Student: The target is bacterial thioredoxin, with this sequence: MIQELDTNGFDQLDKSGSMMVEFYSKVCGPCKMLAFVLRDIDKAKPDFPIYTIDFDENKELKERLGVKGFPIMLFLKDGEEVNRITGLQQKPAIVKAIDEIL

The starting binder is a nanobody, numbered sequentially along its chain: QVQLVESGGGLVQAGDSLRLACAASGITSSIYIMGWFRQAPGKEREYIARIDTRNGNAYYADSVKGRYTISRDNAKNTAYLQMNSLKPEDTANYYCAASKRGLLLRKPESYDYWGQGTQVTVSS

In silico complex, binder last:
């Protein structure tokens, strides 16, 4: 499942289990390429939640989470960040990071 | 800033229940997580439980799952830890903690504010 959130959506989210939170910008070529890769991963892993957050529209949240650029993927387990990947990455590296937090 | 004050510790027998309270005061609107840790002599602080102040969801360490319940009274800015079926190995100093951040919540480093602790001693 891929779903966009804002700050309130993130704060209200039940963070039980394993998930990814990805920050992006609308005017970002690498973000558009990563979005394609994430959609492909979601087809193979439909039960793994992927949440996307607009970096430019969620300033308080990105500061609170220490997010300084885009694209970036945060990997969470039970609300705890256990890994992050900065920048565009290929599917095998992202799938490896997902499998490590399942 | 935020000040945390724990209460409810004491001496109990194995199998008993005990309820700890952690009252928060100061600029409490900045707190996203309230949690409990414990520390036995000679050991590192152990994560026990935490509660999300925005959605009320609770998360637990495996060592206490099913025996402990964390809850929060939003109006009083107070978190509670209900401890049931207490065992001698639960003997520790119990610390309340609060975080302004929403992540890295099992580690003590993720918490910005700490109480002074309240002792729980469980005799056999």
């Amino acid at each position: 499942m891929i779903q966009e959130l804002d700050t309130n959506g993130f704060d209200q989210l039940d963070k039980s289990g394993s998930m990814m939170v990805e920050f992006y910008s609308k005017v970002c070529g690498p973000c558009k390429m990563l979005a394609f890769v994430l959609r492909d991963i979601d087809k193979a892993k439909p039960d793994f939640p992927i949440y996307t957050i607009d970096f430019d529209e969620n300033k308080e949240l990105k500061e609170r989470l220490g997010v300084k650029g885009f694209p970036i993927m945060l990997f969470l387990k039970d609300g705890e960040e256990v890994n992050r990947i900065t920048g565009l990455q290929q599917k095998p590296a992202i799938v490896k990071a997902i499998d490590e937090i399942l | 800033q935020v000040q945390l004050v724990e209460s409810g510790g004491g001496l109990v027998q194995a199998g008993d229940s005990l309820r700890l309270a952690c009252a928060a005061s100061g600029i409490t609107s900045s707190i996203y997580i309230m949690g409990w840790f414990r520390q036995a002599p000679g050991k590192e602080r152990e994560y026990i439980a935490r509660i999300d102040t925005r959605n009320g969801n609770a998360y637990y360490a495996d060592s206490v799952k099913g025996r402990y319940t964390i809850s929060r009274d939003n109006a009083k800015n107070t978190a509670y830890l209900q401890m049931n079926s207490l065992k001698p190995e639960d003997t520790a100093n119990y610390y309340c903690a609060a975080s302004k951040r929403g992540l890295l919540l099992r580690k003590p480093e993720s918490y910005d504010y700490w109480g002074q602790g309240t002792q729980v001693t469980v005799s056999s």

Tutor: All structures and binding changes here come from computer predictions, not measurements.

Student: Is the K107Y variant predicted to bind better, worse or the same as the starting design?

Tutor: Far worse. Binder Lys107, in CDR3, has no steady target contact, yet with tyrosine the complex cannot be placed reliably. The contacts don't explain this, and the starting design remains our template.

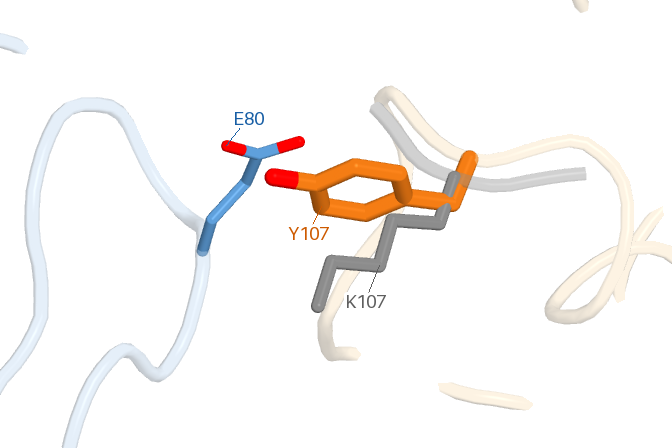
K107Y near target Glu80, with the old side chain gray, the new one orange and target residues blue. In every panel, a dashed line is a polar contact in that particular model; some don't hold up in repeat predictions, and the text doesn't count them.

Student: What happens to binding with L103K/L104F?

Tutor: It probably deteriorates sharply. In CDR3, Leu103 rests against target Leu65, Leu76 and Glu81, and Leu104 against Glu81. The variant has no dependable pose. A charge among leucines could be costly, as could a bulky ring, but this round cannot separate them.

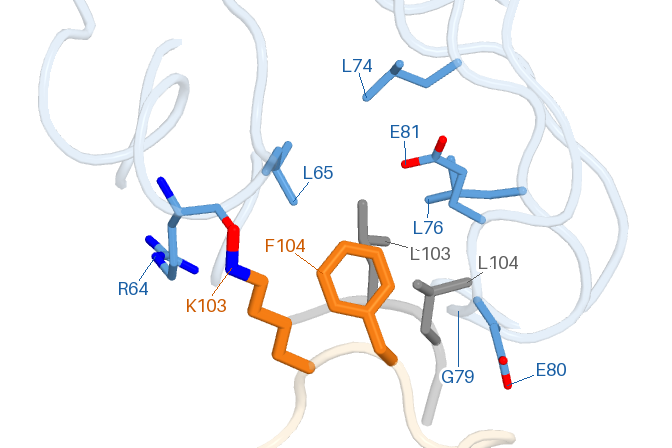
L103K/L104F with target Leu65, Leu76 and Glu81.

Student: I'm curious whether Y59Q holds the target more firmly.

Tutor: No, far less firmly, by prediction. Tyr59 in CDR2 lies against target Lys15 and Asp78 and hydrogen-bonds to the Lys15 backbone. With glutamine, the docking is uncertain. It can form hydrogen bonds too, so the missing ring may be what matters.

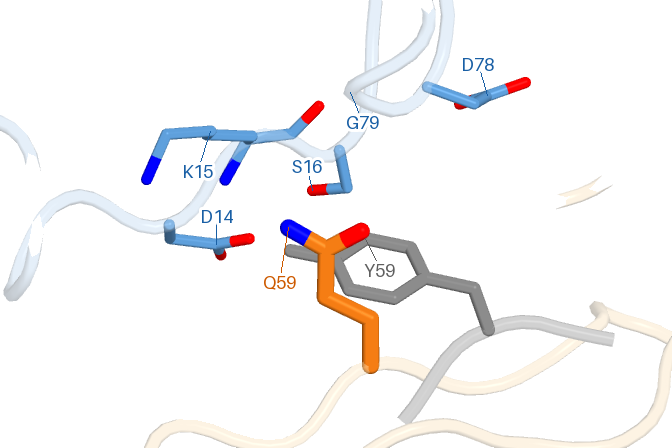
Y59Q with target Lys15 and Asp78.

Student: Is D52E/Y59F better, worse or the same?

Tutor: Better, as modelled. Asp52 in CDR2 only grazes target Asp11 and Lys15, whereas the longer Glu52 reaches Lys15 and forms a salt bridge. Phe59 gives up the hydrogen bond but keeps the ring's packing. Binder Tyr32 gains a hydrogen bond to target Glu60, and binder Asn55 one to the target's Asp11 backbone, while Tyr32, Leu103 and Leu104 lose some packing. The salt bridge is a plausible cause, though the replacements come together. This becomes the template.

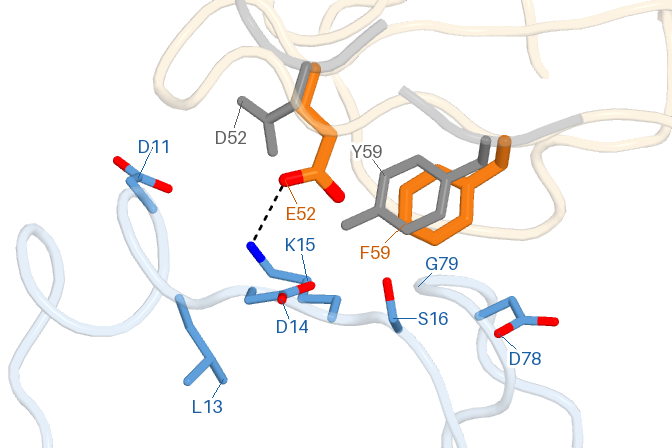
D52E/Y59F with target Asp11, Lys15 and Asp78.

Student: What happens with L103K alone?

Tutor: Binding probably deteriorates. The binder's lysine still touches target Glu81, but loses Leu65 and sits near the positive Arg84. Binder Arg54 gains a salt bridge to target Asp11 while nearing another like charge, target Arg64. Lost hydrophobic contact and repulsion likely explain the drop.

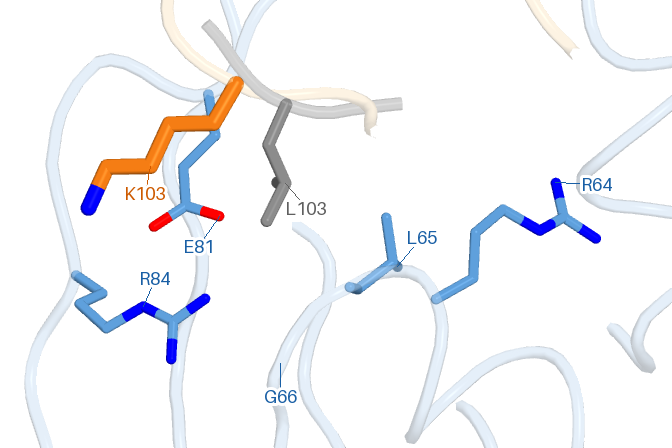
L103K with target Leu65, Glu81 and Arg84.

Student: Does N55M give a firmer hold?

Tutor: No, a far weaker one is predicted. Asn55 in CDR2 hydrogen-bonds to the backbone of target Asp11 and Leu13 and leans on Gln12. Methionine lacks the amide for such bonds, which may be why no convincing complex emerges.

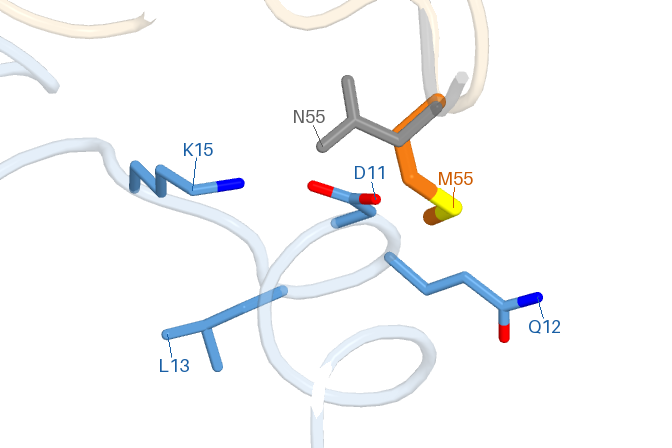
N55M with target Asp11, Gln12 and Leu13.

Student: How does E52N compare with the template?

Tutor: It is predicted to be far worse, with no trustworthy pose. Asparagine is shorter than the binder's Glu52 and uncharged, so it cannot keep the salt bridge to target Lys15. That suggests the charge matters here.

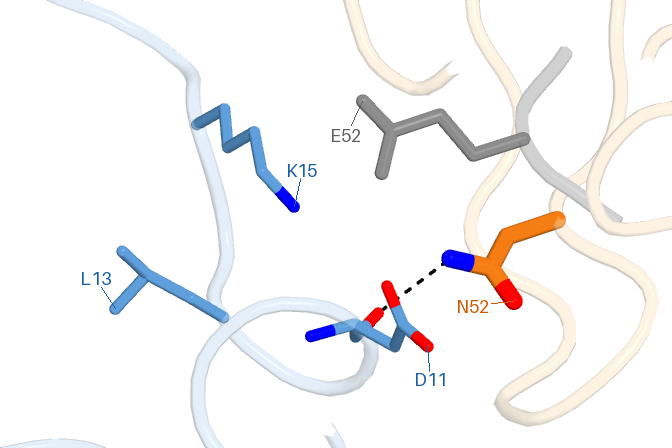
E52N with target Lys15.

Student: What does F59Y/L105I do to binding?

Tutor: It probably stays level. The binder's Tyr59 regains its hydrogen bond to the target's Lys15 backbone but loses contact with Asp78. In CDR3, Leu105's backbone hydrogen bond to target Glu80 gives way to packing by Ile105. Binder Leu103 picks up target Leu76 and a backbone bond with Glu81, which Leu104 also touches again. Extra contacts need not add up to a gain, and either ring seems acceptable at 59. The template stays.

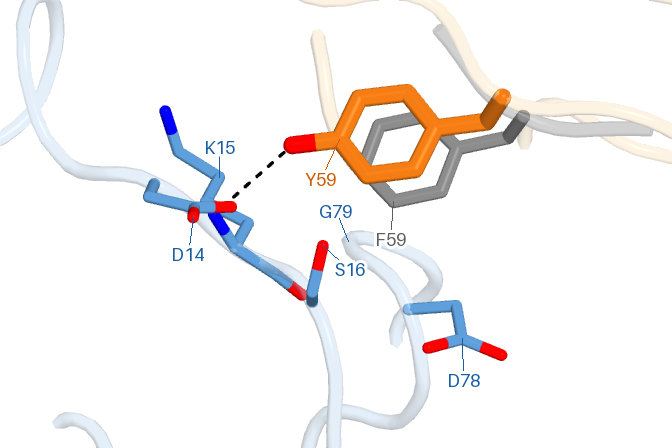
F59Y with target Lys15 and Asp78.

Student: Would G102M/L103I bind more firmly?

Tutor: No, about as firmly in the predictions. Gly102 in CDR3 merely brushes target Arg64, Leu65 and Gly79, while methionine reaches Phe10 and Lys15. Ile103, branched closer to the backbone, largely loses leucine's contact with target Leu65 and Glu81. Binder Arg54 again pairs with target Asp11 and nears Arg64. A gain and a loss may cancel, and neither replacement is kept.

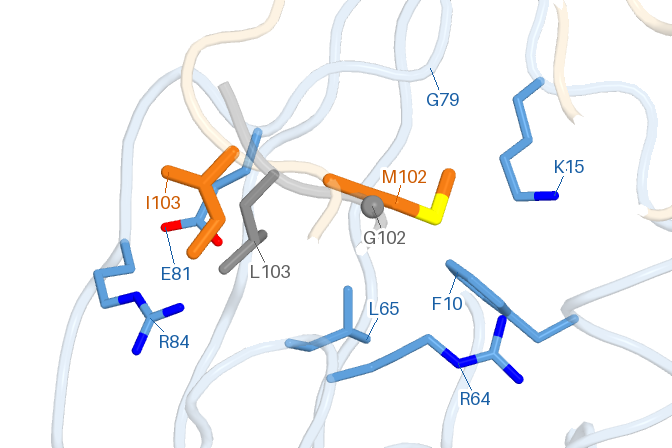
G102M/L103I with target Phe10, Lys15, Leu65 and Glu81.

Student: Is N55L better, worse or the same?

Tutor: Far worse, as computed, and the binder's placement is unresolved. Leucine is close to asparagine in size but cannot hydrogen-bond through its side chain to the backbone of target Asp11 and Leu13. Together with methionine, this points to a need for polarity.

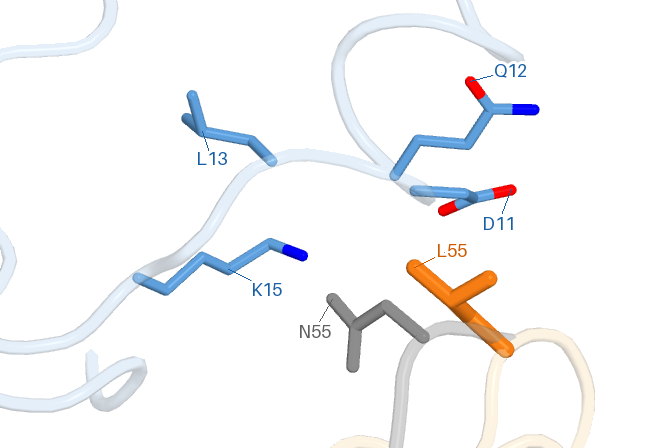
N55L with target Asp11, Gln12 and Leu13.

Student: What happens with Y32D/R101P?

Tutor: Binding probably deteriorates steeply, and no reliable pose remains. Tyr32 in CDR1 hydrogen-bonds to target Glu60 and lies against Arg64, which Arg101 in CDR3 hardly touches. Aspartate removes the ring and puts a negative charge near Glu60, while proline constrains the loop. Either could be responsible.

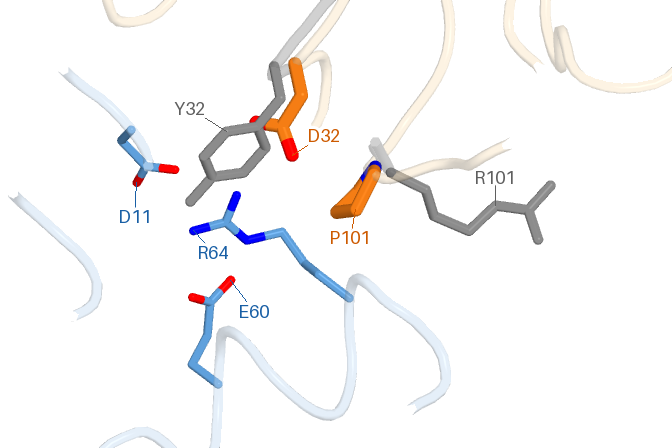
Y32D/R101P with target Glu60 and Arg64.

Student: I'm curious whether F59L tightens the hold.

Tutor: No, it is expected to loosen it. The binder's leucine keeps contact with target Asp78 but loses Lys15, although binder Leu103 gains target Leu76. A flat ring seems to cover the hydrocarbon stretch of Lys15 better than a small branched chain.

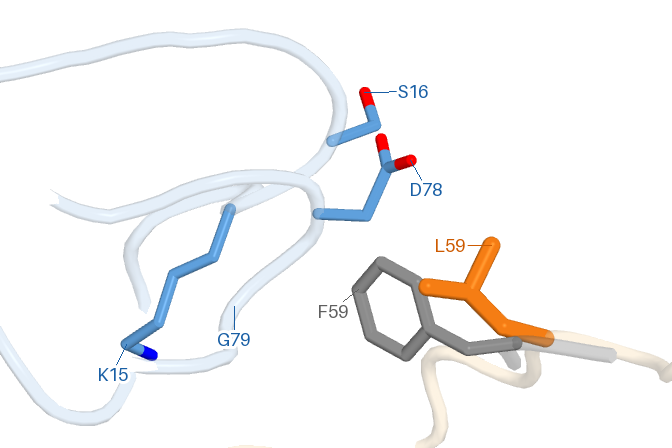
F59L with target Lys15 and Asp78.

Student: Where does G102E stand against the template?

Tutor: Far below it in predicted binding, with no clear docking. Target Arg64 might look like a partner for glutamate, but the binder's Gly102 also borders target Leu65. Methionine fits here alongside L103I, so I suspect a partly buried charge more than size.

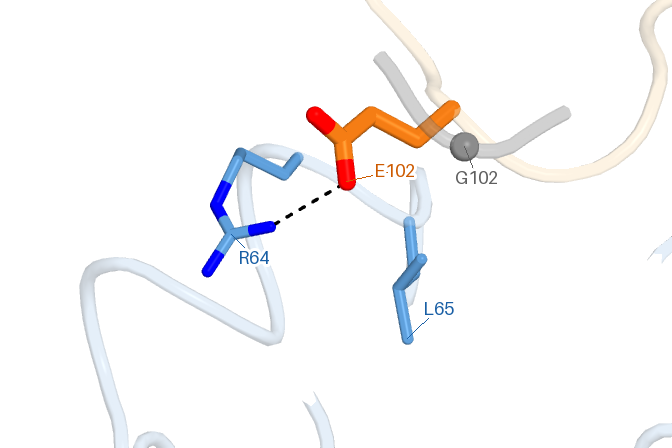
G102E with target Arg64 and Leu65.

Student: What happens when the binder carries L105G?

Tutor: Binding probably improves. Leu105's backbone hydrogen bond to target Glu80 disappears, and glycine scarcely touches that residue. However, binder Leu103 now also meets target Phe10, Lys15 and Leu76. Glycine's flexibility may let CDR3 seat that leucine more fully. This is the new template.

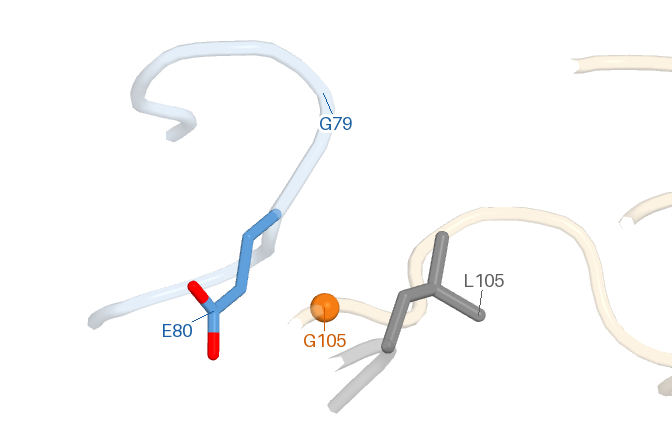
L105G with target Gly79 and Glu80.

Student: Does F59L/G102D hold the target more firmly?

Tutor: No, far less firmly, the predictions say, and its pose is undetermined. The binder loses a ring that now spans target Lys15, Ser16 and Asp78, and gains an acid near target Leu65. That echoes the separate setbacks with F59L and G102E, though aspartate's own share is unknown.

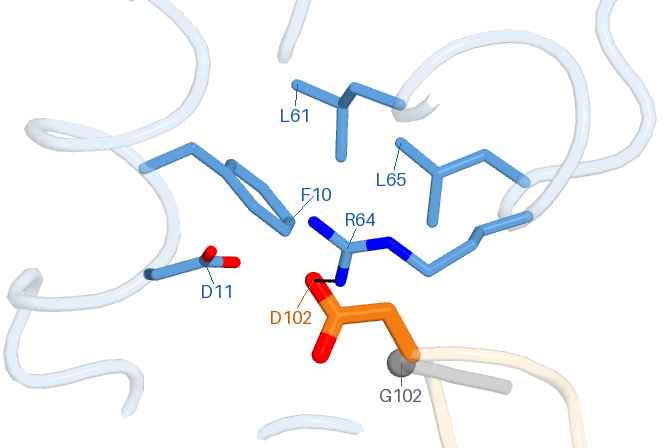
G102D with target Phe10, Arg64 and Leu65.

Student: Is L104A better, worse or the same?

Tutor: Far better, by prediction. In this template, Leu104 only skims target Gly79, and alanine does likewise. Binder Arg106 gains a backbone hydrogen bond to target Glu80, while binder Asn57 loses its packing on target Asp14. Shedding a bulky, idle side chain may help CDR3 settle, but the contacts hardly explain so large a gain. The variant becomes the template.

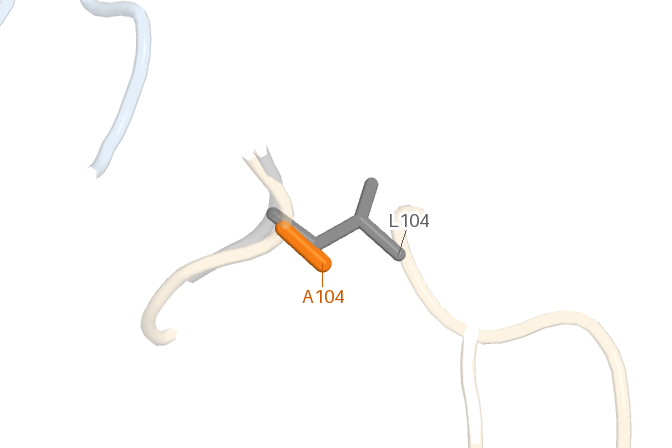
L104A, with no target residue close enough to be drawn.

Student: What does Y32N/E52D do?

Tutor: Binding probably falls a long way, with no credible arrangement of the pair. The binder's Asn32 lacks tyrosine's reach toward target Glu60 and its ring against Arg64. Asp52 keeps the charge but may fall short of target Lys15. The starting design docks with Asp52, so I would not blame that replacement alone.

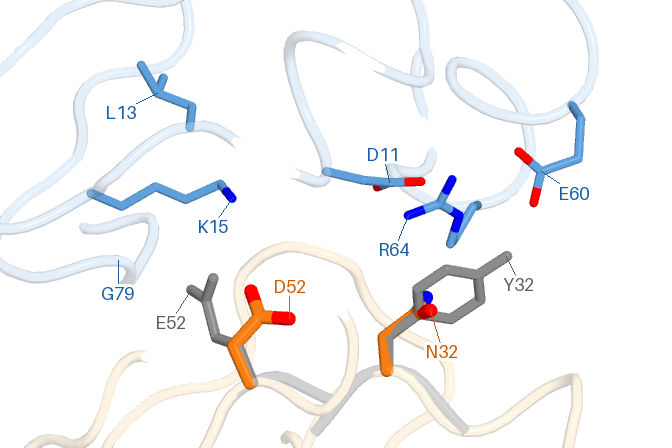
Y32N/E52D laid onto the earlier design's pose, with target Lys15, Glu60 and Arg64.

Student: Would Y32K/F59W give a firmer hold?

Tutor: No, a weaker one is expected. The binder's Lys32 loses the hydrogen bond to target Glu60 and lies against Arg64, a like charge. Trp59 keeps phenylalanine's contacts and adds target Gly79. Binder Arg54 also pairs with target Asp11, and Asn57 regains Asp14. Lysine looks the likelier culprit, but tryptophan is not tested alone.

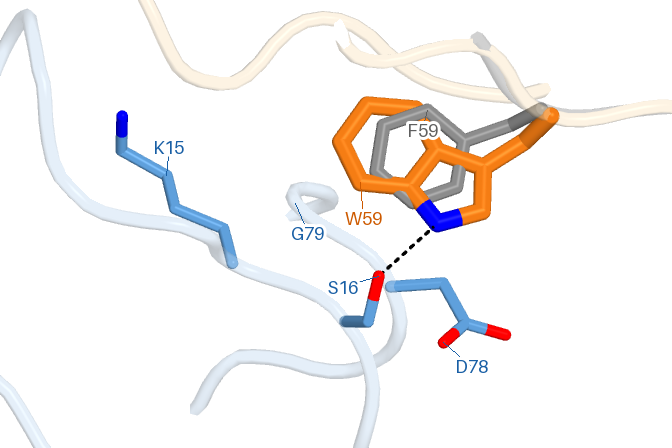
F59W with target Lys15, Ser16, Asp78 and Gly79.

Student: Is Y32K/R106E better, worse or the same?

Tutor: Far worse in the predictions, which settle on no pose. Besides losing Tyr32's contacts, the binder reverses the charge of Arg106 in CDR3, its salt-bridge partner for target Glu80. Lys32 still docks in the previous round, so repulsion from Glu80 plausibly adds to the damage, though that variant also carries Trp59.

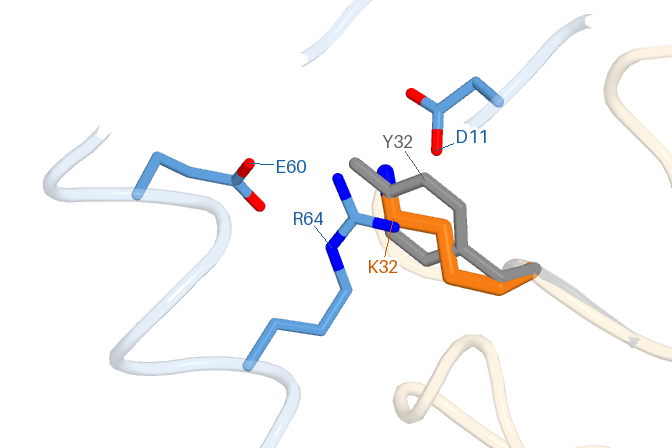
Y32K laid onto the earlier design's pose, with target Glu60 and Arg64.

Student: Which design comes out best overall?

Tutor: The template carrying D52E/Y59F/L104A/L105G. It has a confidently modelled interface and is predicted to bind far better than the start: QVQLVESGGGLVQAGDSLRLACAASGITSSIYIMGWFRQAPGKEREYIARIETRNGNAFYADSVKGRYTISRDNAKNTAYLQMNSLKPEDTANYYCAASKRGLAGRKPESYDYWGQGTQVTVSS

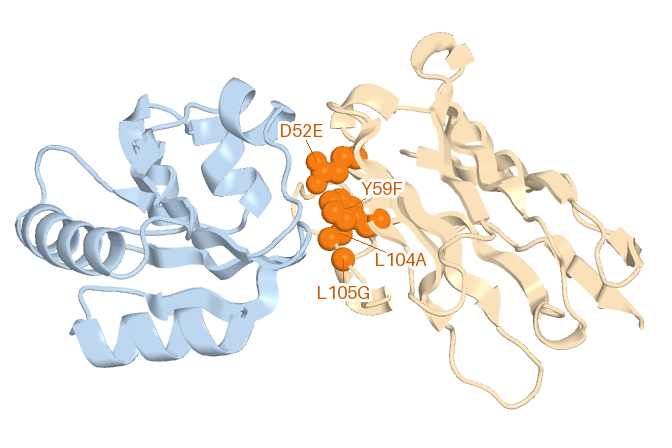
The final complex, with the target pale blue, the binder pale orange and side chains that differ from the start as orange spheres.

Student: So what does this target want from a binder?

Tutor: In CDR2, the predictions favor glutamate at 52 to pair with target Lys15, asparagine at 55 to bond with the backbone of Asp11 and Leu13, and phenylalanine or tyrosine at 59 to lie against Lys15. Binder Arg50 bonds to the target's Asp78 backbone and Arg54 contacts Asp11 and Gln12, though neither is varied. In CDR1, they favor Tyr32 against target Glu60 and Arg64, although it is only ever replaced along with another residue.

In CDR3, they favor Leu103 against target Phe10, Leu65, Leu76 and Glu81, then small residues at 104 and 105, and Arg106 paired with target Glu80. They disfavor hydrophobic side chains at binder position 55, losing the charge at 52 or the ring at 59, an acid at 102, lysine at 103 and tyrosine at 107. With less certainty, they also argue against lysine or short polar residues at 32 and an acid at 106.